# Mutating a nanobody against a Gimesia zinc-finger protein

A glutamate, set in a loop between two cysteines, is the landmark of this site on a transcription factor zinc-finger domain-containing protein from Gimesia. The binder is a nanobody. None of these candidates has been made or assayed, so every structure and binding effect is a prediction.

Target sequence: MFYYIEELCPICRTGLIGFRMCSDNKTIALLCDECGSVWLNFEEISVESALFPESPEYYVEQLQSSLALSTGAKWATKDEIDTAGFTNLIAGESDSISD

Starting nanobody: QVQLVESGGGSVQAGGSLRLSCAASGNTSRIFRMGWFRQAPGKEREGVAALWVVPGITYYADSVKGRFTVSLDNAKNTVYLQMNSLKPEDTALYYCAAKVPGRGFDFDIFGRYDYWGQGTQVTVSA

Predicted starting complex, target first:
């Protein structure tokens, strides 16, 4: 199951922005499911605040953690989102978007 | 459908420069990333440079960093590749490619592009 926020991706204008459990199994970042833009501040979703981590690991220095599937990162579960305190940011879900 | 047409290829001596162009036409509004690729005879095609259309962030293969620059002219729907300090190993058929939204993000920036040009030849003599 894929969970996303209300804002559409401002970079590609069509992507859903999902909750990404990083490789540390602790940190949740926002990741566009289409173009791969990343946000760390859940209150500021803009072109100016977007990150474009380097291929292929998608490492984010500010988090000291990676977002790529190959590093063990994944789309966050509902329980992980709730535990992180972001339940109120969930705008919808989809079972057709996966790694 | 998107059509991509490369131009600007040619022959040049080592140390020289060339500027490639890639004109995009058709349904271009969905393109979010452009890429340049090259293929030398007997070798596999490799990624050279990529550009996110918004906000214009660029990425380069290590072999061309500091020598090649990719840029976009939105008014003309045209992407450029400025190639400086050319080397004989840069000799290849150069392709422009475009990526549109689809299911599943690919963490390989040079993975699976959706539309391709026919290529323009660059030949660098020693």

Numbering is sequential along each chain, not by an antibody scheme. Initially, the nanobody's CDR3 loop lies over that glutamate, target Glu34, while CDR2 covers target Val47 and Phe52, and CDR1 meets target Cys12 and Arg13. Every mutation is in the binder, and each candidate is compared with the parent sequence, the best design so far.

## Isoleucine in place of Val54, arginine in place of Ile57

What do two larger CDR2 side chains do?

Result: The candidate comes out ahead in the prediction and becomes the parent sequence. Isoleucine keeps valine's contact with target Val47 and adds target Ile11, plausibly filling a hydrophobic patch better. Arginine, like its predecessor, rests on target Phe52. Binder Gly104 gains a backbone hydrogen bond to target Glu34. Neither mutation can be credited alone.

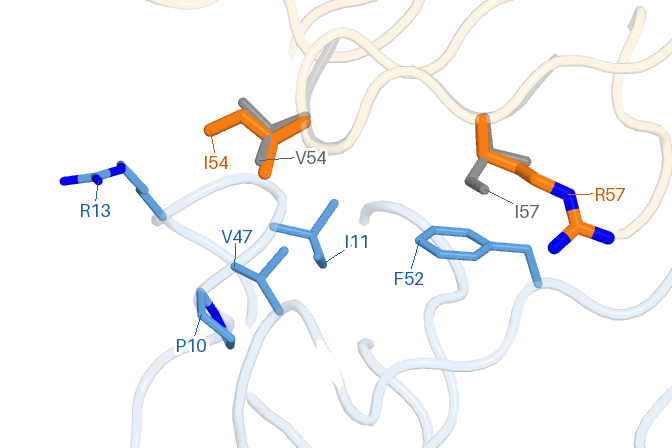
Ile54 and Arg57 near target Ile11, Val47 and Phe52, with old side chains gray, new ones orange and target residues blue. In every panel, a dashed line is a polar contact in that particular model; a bond that most other predictions lack is treated as absent in the text.

## Leucine in place of Arg57

How does an uncharged side chain fare at this CDR2 position?

Result: It scores below the parent sequence. Both residues lie against target Phe52, but only arginine offers a positive charge, which may suit an aromatic ring on an acidic target.

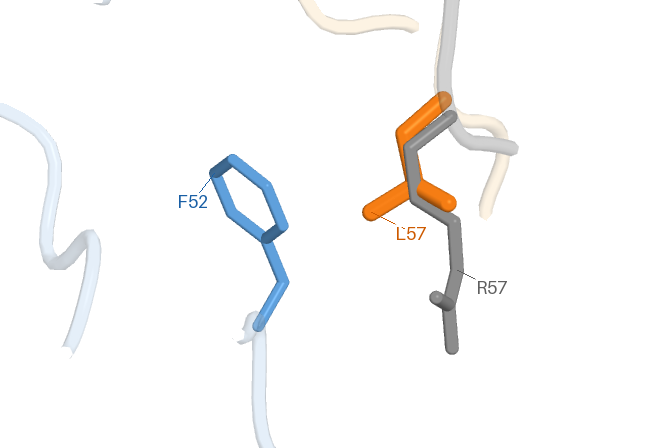
Leucine in place of Arg57, beside target Phe52.

## Serine in place of Pro101, lysine in place of Arg103

What follows from changing CDR3's proline and a nearby basic residue?

Result: The modelled interface deteriorates sharply, and no reliable complex emerges. Proline sits against target Thr14 and Glu34, whereas arginine only grazes Glu34. Serine may loosen the loop, though lysine could also contribute.

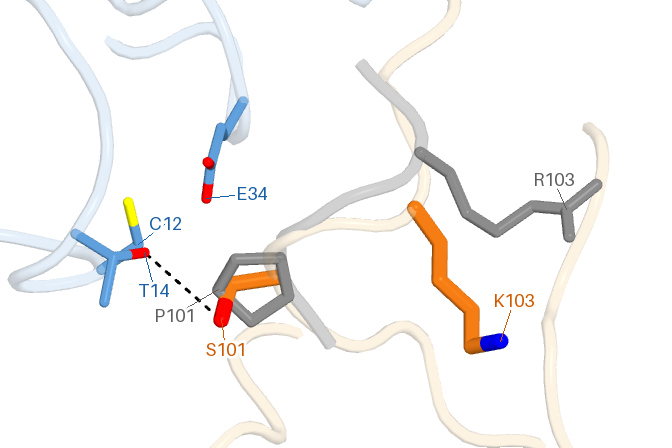
Ser101 and Lys103 with target Cys12, Thr14 and Glu34.

## Threonine in place of Pro55, aspartate in place of Phe105

What happens when CDR2 and CDR3 each trade a ring for a polar group?

Result: The pair is computed to be highly unfavorable, leaving the placement uncertain. Proline covers target Val47 and Phe52; phenylalanine covers target Asp33 through Gly36 and Tyr58. Both nonpolar surfaces go, and aspartate may be repelled by the acidic loop.

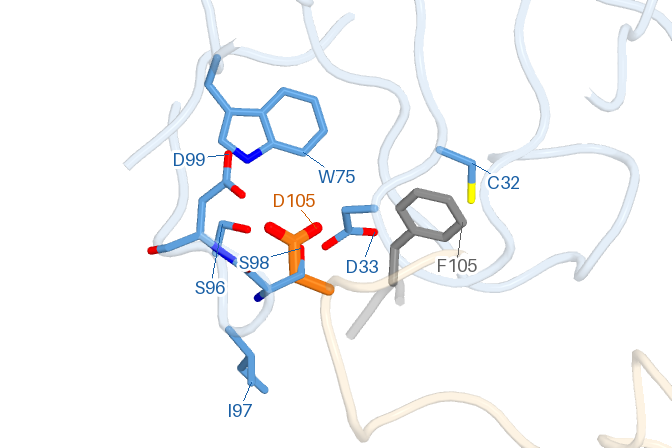
Aspartate in place of Phe105, laid onto the earlier pose near target Asp33 and Asp99.

## Glycine in place of Tyr59, tyrosine in place of Gly104

What if CDR2 loses a tyrosine and CDR3 gains one?

Result: This candidate falls far behind in the prediction, without a dependable pose. Tyr59 leans on target Glu54, and Gly104's backbone hydrogen-bonds to target Glu34. Lost packing, a crowded turn or both could be responsible.

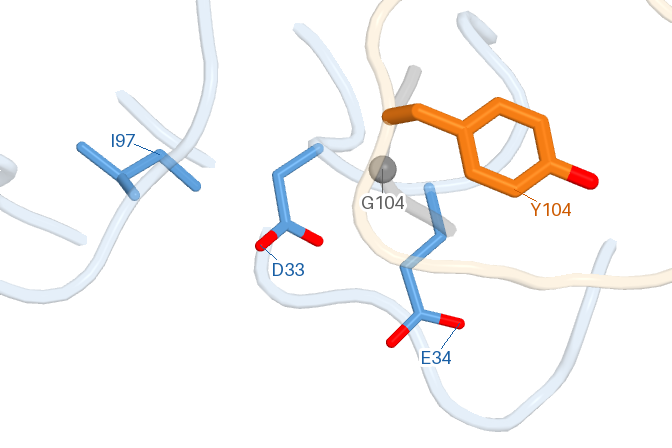
Tyrosine in place of Gly104, near target Asp33 and Glu34.

## Alanine in place of Lys99

What does shortening a lysine at the base of CDR3 do?

Result: The modelled interface improves greatly, and alanine is carried forward. Neither residue steadily touches the target. Elsewhere, binder Tyr59 gains a hydrogen bond to target Ser55's backbone, and framework Lys65 forms a salt bridge with target Glu54. The effect appears indirect, perhaps letting the loops settle differently.

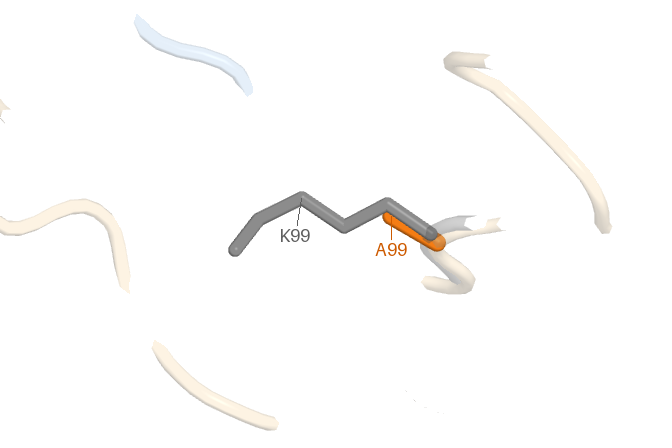
Alanine in place of Lys99, with no target residue close enough to draw.

## Leucine in place of Pro101

How does a branched hydrophobic residue compare with proline in CDR3?

Result: Leucine is predicted to diminish binding severely. It meets target Cys12 instead of Thr14 and Glu34. Binder Phe32 loses Cys12, while binder Ile54 and Ile109 lose target Val47 and Glu54 respectively. Proline's compact, rigid ring seems to help position all three loops.

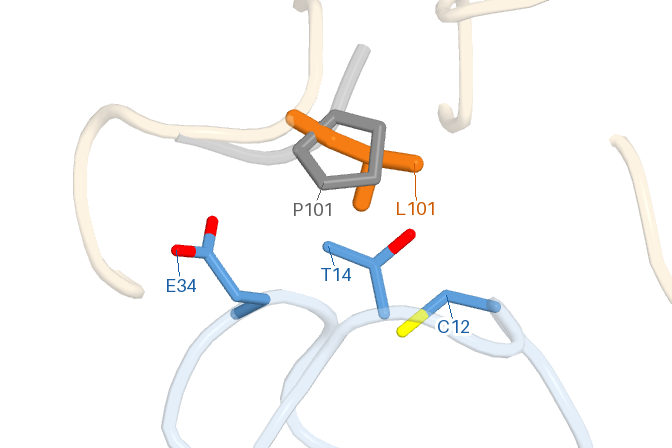
Leucine in place of Pro101, among target Cys12, Thr14 and Glu34.

## Glutamine in place of Tyr59, phenylalanine in place of Pro101

What comes of a CDR2 amide paired with a CDR3 aromatic?

Result: The candidate scores far below the parent sequence. Glutamine preserves the bond to target Ser55 but not the packing on Glu54. Phenylalanine adds target Cys12 and Cys35 to proline's contacts, apparently displacing binder Phe32 from both. Binder Trp52 loses its hydrogen bond to Cys35, although Arg57 gains one to target Phe52's backbone.

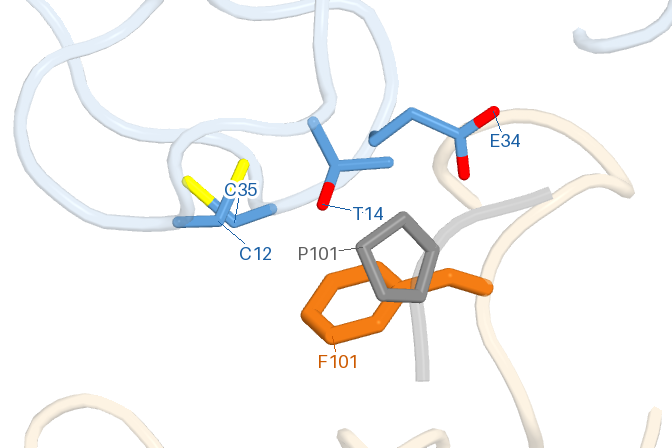
Phenylalanine in place of Pro101, among target Cys12, Thr14, Glu34 and Cys35.

## Isoleucine in place of Val100

Does one extra carbon early in CDR3 matter?

Result: The prediction puts this candidate behind. Neither side chain has a stable target contact, yet binder Gly104 loses its bond to target Glu34, and binder Ile109 its packing on target Glu54 and Ser55. The added bulk may shift the loop.

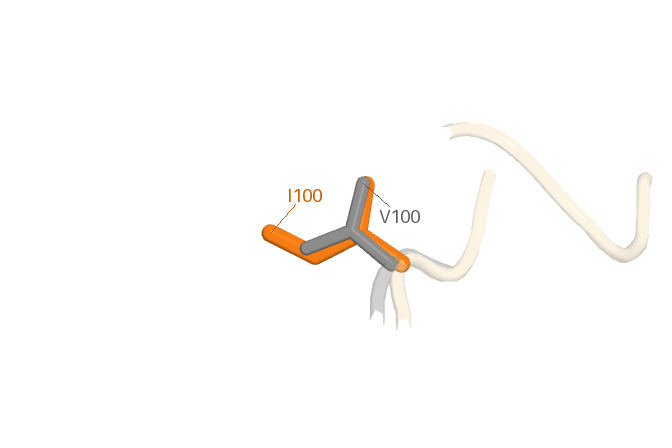
Isoleucine in place of Val100, with no target residue within drawing range.

## Tyrosine in place of Gly102, isoleucine in place of Phe105

What if CDR3 gains one aromatic ring and loses another?

Result: The modelled interface deteriorates badly. Tyrosine lacks glycine's backbone bond to target Glu34. Isoleucine shifts from target Glu34, Cys35 and Tyr58 toward Leu31, Cys32 and Trp75. Binder Arg103 and Gly104 now engage target Asp33, but Trp52, Tyr59 and Lys65 lose polar links, suggesting a reseated nanobody.

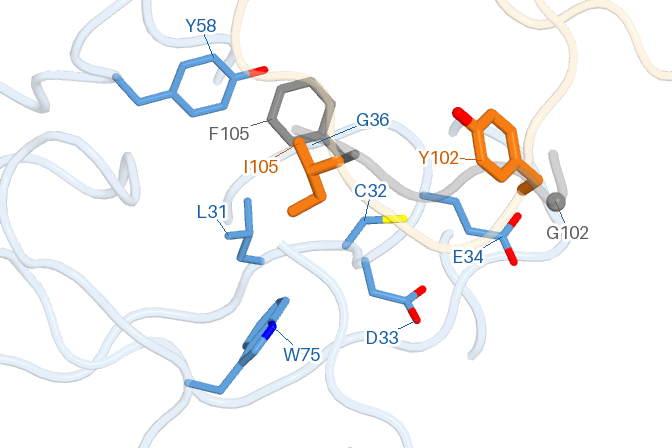
Tyr102 and Ile105 near target Leu31, Asp33, Glu34 and Trp75.

## Serine in place of Arg30

What does removing a CDR1 charge do?

Result: The candidate scores about level with the parent sequence, which stays. Neither residue consistently reaches the target, which fits the indifference.

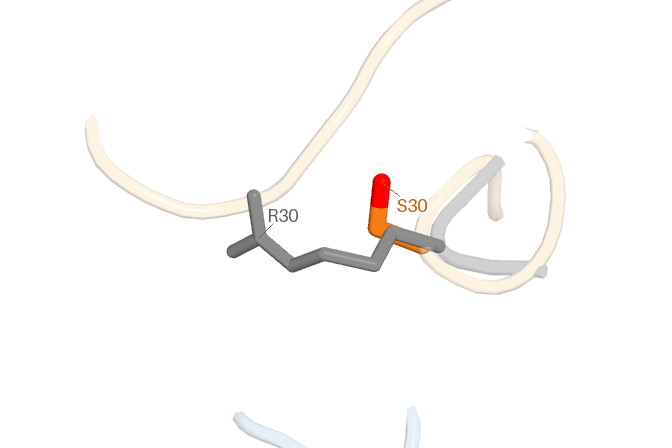
Serine in place of Arg30, with no target residue near enough to show.

## Serine in place of Arg30, asparagine in place of Arg112

What if a CDR3 arginine goes as well?

Result: The pair is predicted to boost binding, and both mutations are kept. Since serine alone is neutral, asparagine is the likelier cause, by itself or in combination. Neither position has lasting target contacts before or after, so the interface does not explain the gain.

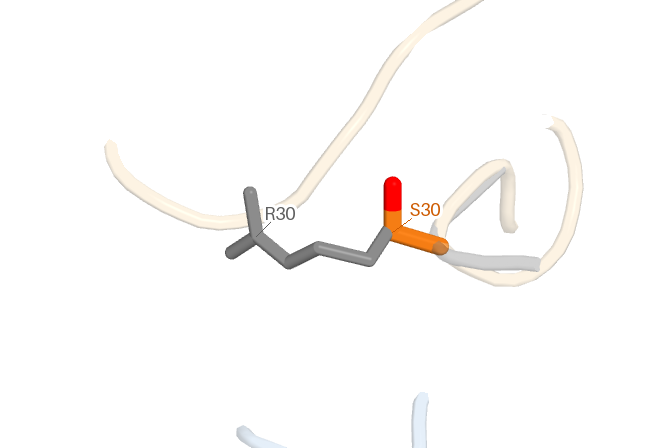
Serine in place of Arg30 in this candidate, with no target residue drawn.

## Tryptophan in place of Ile54, methionine in place of Tyr59

How does CDR2 respond to a large ring and a flexible chain?

Result: This combination is computed to be strongly unfavorable. Isoleucine nestles against target Ile11, Arg13 and Val47; tryptophan, perhaps too bulky, merely brushes Ile11 and Val47. Methionine retains target Glu54 but loses tyrosine's bond to Ser55. Binder Ile109 also slips off Glu54.

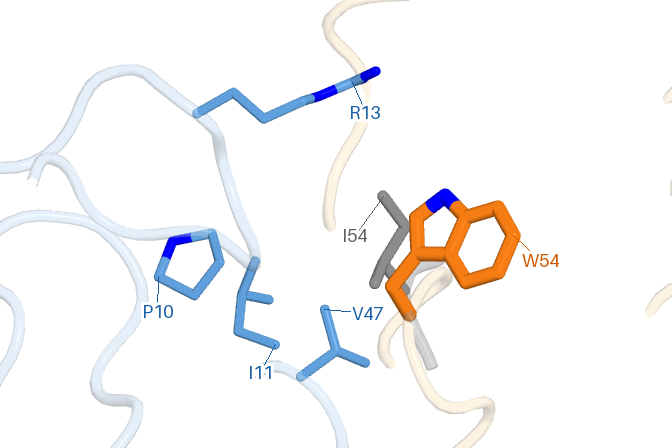
Tryptophan in place of Ile54, near target Ile11, Arg13 and Val47.

## Leucine in place of Phe32, methionine in place of Pro101

What happens with open chains replacing rings in CDR1 and CDR3?

Result: The candidate comes out far behind, with no convincing pose predicted. Phenylalanine covers target Cys12 and Cys35, and proline adjoins target Thr14 and Glu34. Replacing proline is costly even alone, so leucine's share is unknown.

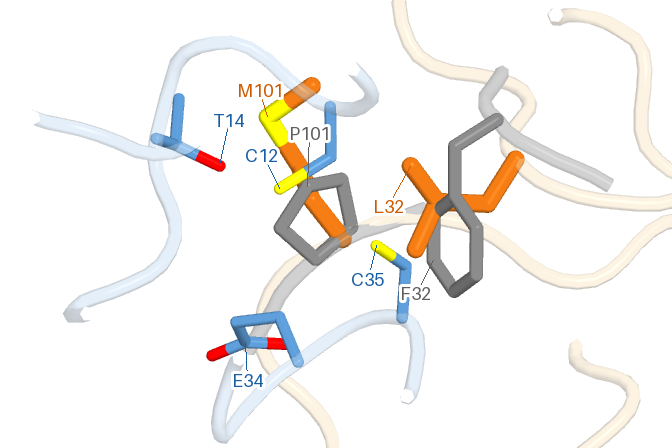
Leu32 and Met101 with target Cys12, Thr14, Glu34 and Cys35.

## Alanine in place of Phe107

What does trimming this CDR3 side chain to a methyl group do?

Result: It is predicted to diminish binding. The backbone bond to target Ser55 and contacts with Tyr58 and Ala68 survive, but those with Arg20, Leu31 and Leu67 vanish. Binder Phe105 slides from target Glu34 and Cys35 toward Leu31 and Asp33. Alanine probably leaves a largely hydrophobic pocket underfilled.

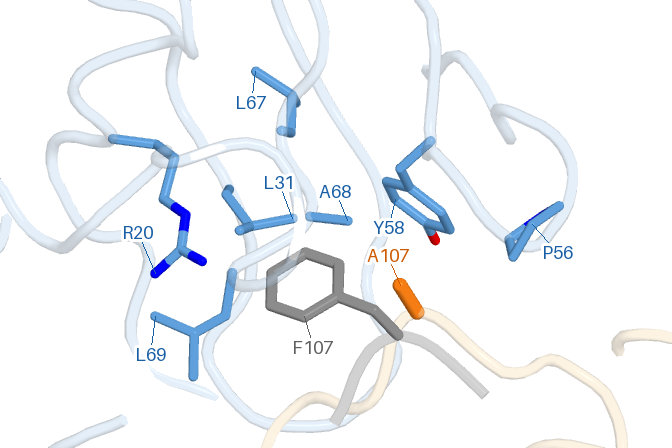
Alanine in place of Phe107, among target Arg20, Leu31, Tyr58 and Leu67.

## Histidine in place of Gly102

How does a polar ring fare at this CDR3 glycine?

Result: The modelled interface deteriorates. Histidine only skims target Asp33 and Glu34, and the backbone bonds from binder positions 102 and 104 to Glu34 disappear, as does binder Trp52's bond to target Cys35. New contacts from binder Arg103 and Gly104 evidently fail to compensate. A side chain here probably obstructs the backbone's close approach.

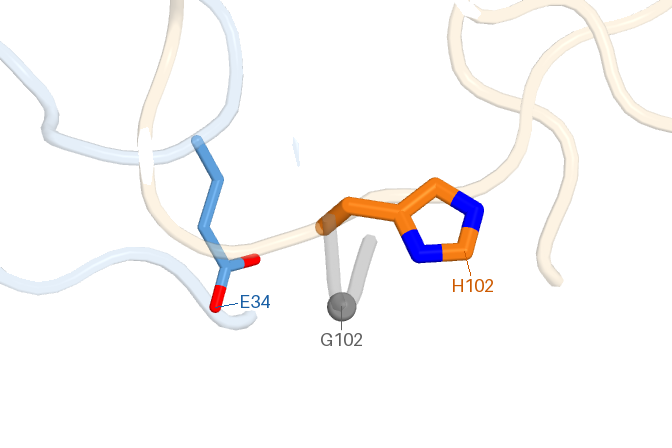
Histidine in place of Gly102, beside target Glu34.

## Arginine in place of Tyr59, serine in place of Phe105

What follows when aromatics in CDR2 and CDR3 turn basic and polar?

Result: The candidate scores far below the parent sequence and has no trustworthy pose. Tyrosine engages target Glu54 and Ser55, while phenylalanine spans target Glu34 through Gly36 and Tyr58. Serine is probably too small for that surface, though either mutation could be responsible.

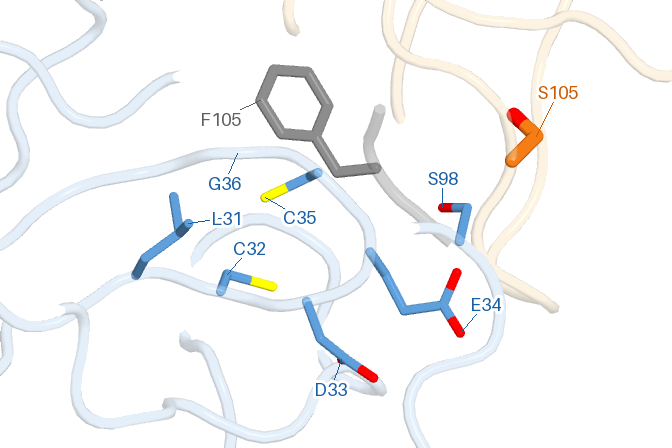
Serine in place of Phe105, laid onto the earlier pose near target Asp33, Glu34 and Cys35.

## Glutamate in place of Pro101, asparagine in place of Phe105

What does a more polar CDR3 do?

Result: A steep loss of binding is predicted, and the complex is uncertain. Both original rings lie against target Glu34. Their replacements give up rigidity and nonpolar surface, and glutamate may add charge repulsion.

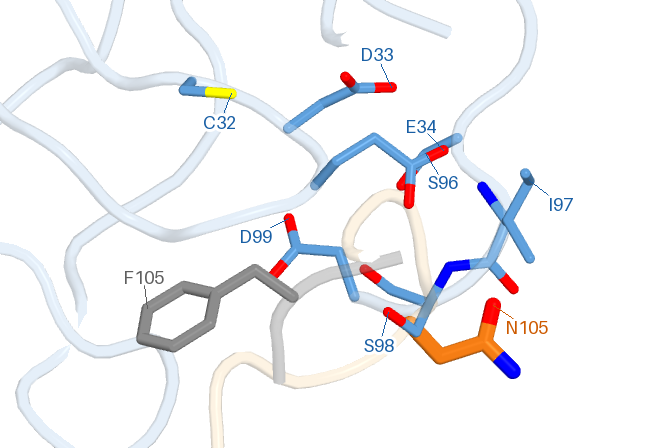
Asparagine in place of Phe105, laid onto the earlier pose near target Asp33, Glu34 and Asp99.

## Asparagine in place of Ser29, phenylalanine in place of Gly102

How do larger residues in CDR1 and CDR3 fare?

Result: Together they are computed to be very unfavorable. Asparagine loses serine's backbone bond to target Arg13. Phenylalanine hardly reaches the target, and binder positions 102 and 104 again lose their bonds to target Glu34, despite new salt bridges from binder Arg103 to Asp33 and Glu34.

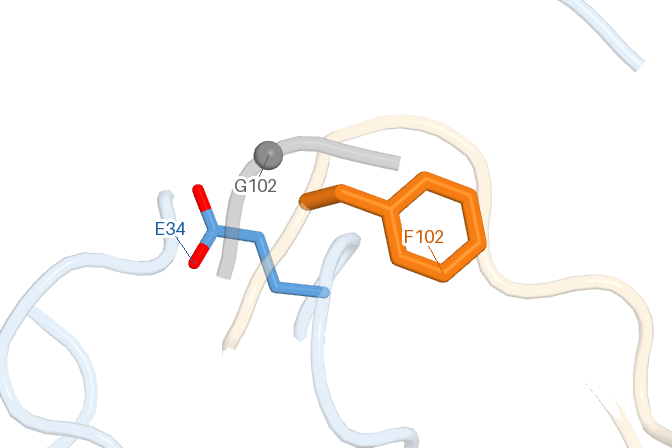
Phenylalanine in place of Gly102, beside target Glu34.

## What this target wants

The best design carries Ser30, Ile54, Arg57, Ala99 and Asn112. It scores far above the start, with a confidently predicted interface.

Final nanobody: QVQLVESGGGSVQAGGSLRLSCAASGNTSSIFRMGWFRQAPGKEREGVAALWVIPGRTYYADSVKGRFTVSLDNAKNTVYLQMNSLKPEDTALYYCAAAVPGRGFDFDIFGNYDYWGQGTQVTVSA

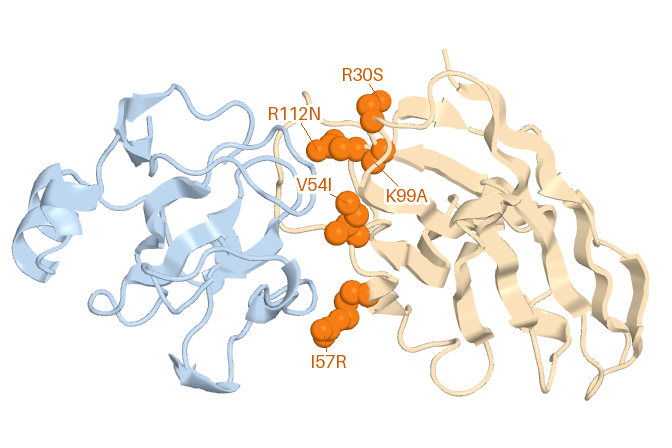
The final complex, with the target pale blue, the binder pale orange and side chains that differ from the start as orange spheres.

The predictions favor a CDR3 that fits closely around target Glu34, with rigid Pro101 and with glycines at 102 and 104 bonding through their backbones. Binder Phe107 fills the pocket by target Leu31 and Leu67. Aromatics also appear preferred at binder positions 32, 59 and 105, although each is only changed alongside another mutation.

In CDR2, the favored combination is a medium hydrophobic residue at 54 for target Ile11 and Val47, and arginine at 57 over target Phe52, which binder Trp52 and Pro55 also cover. Binder Tyr59, Lys65 and Ile109 hold target Glu54 and Ser55. Away from the interface, the predictions prefer alanine to lysine at 99, valine to isoleucine at 100, and probably asparagine to arginine at 112.

They argue against replacing Pro101, adding bulk at 102, shrinking Phe107, or trading backbone bonds to target Glu34 for new contacts elsewhere.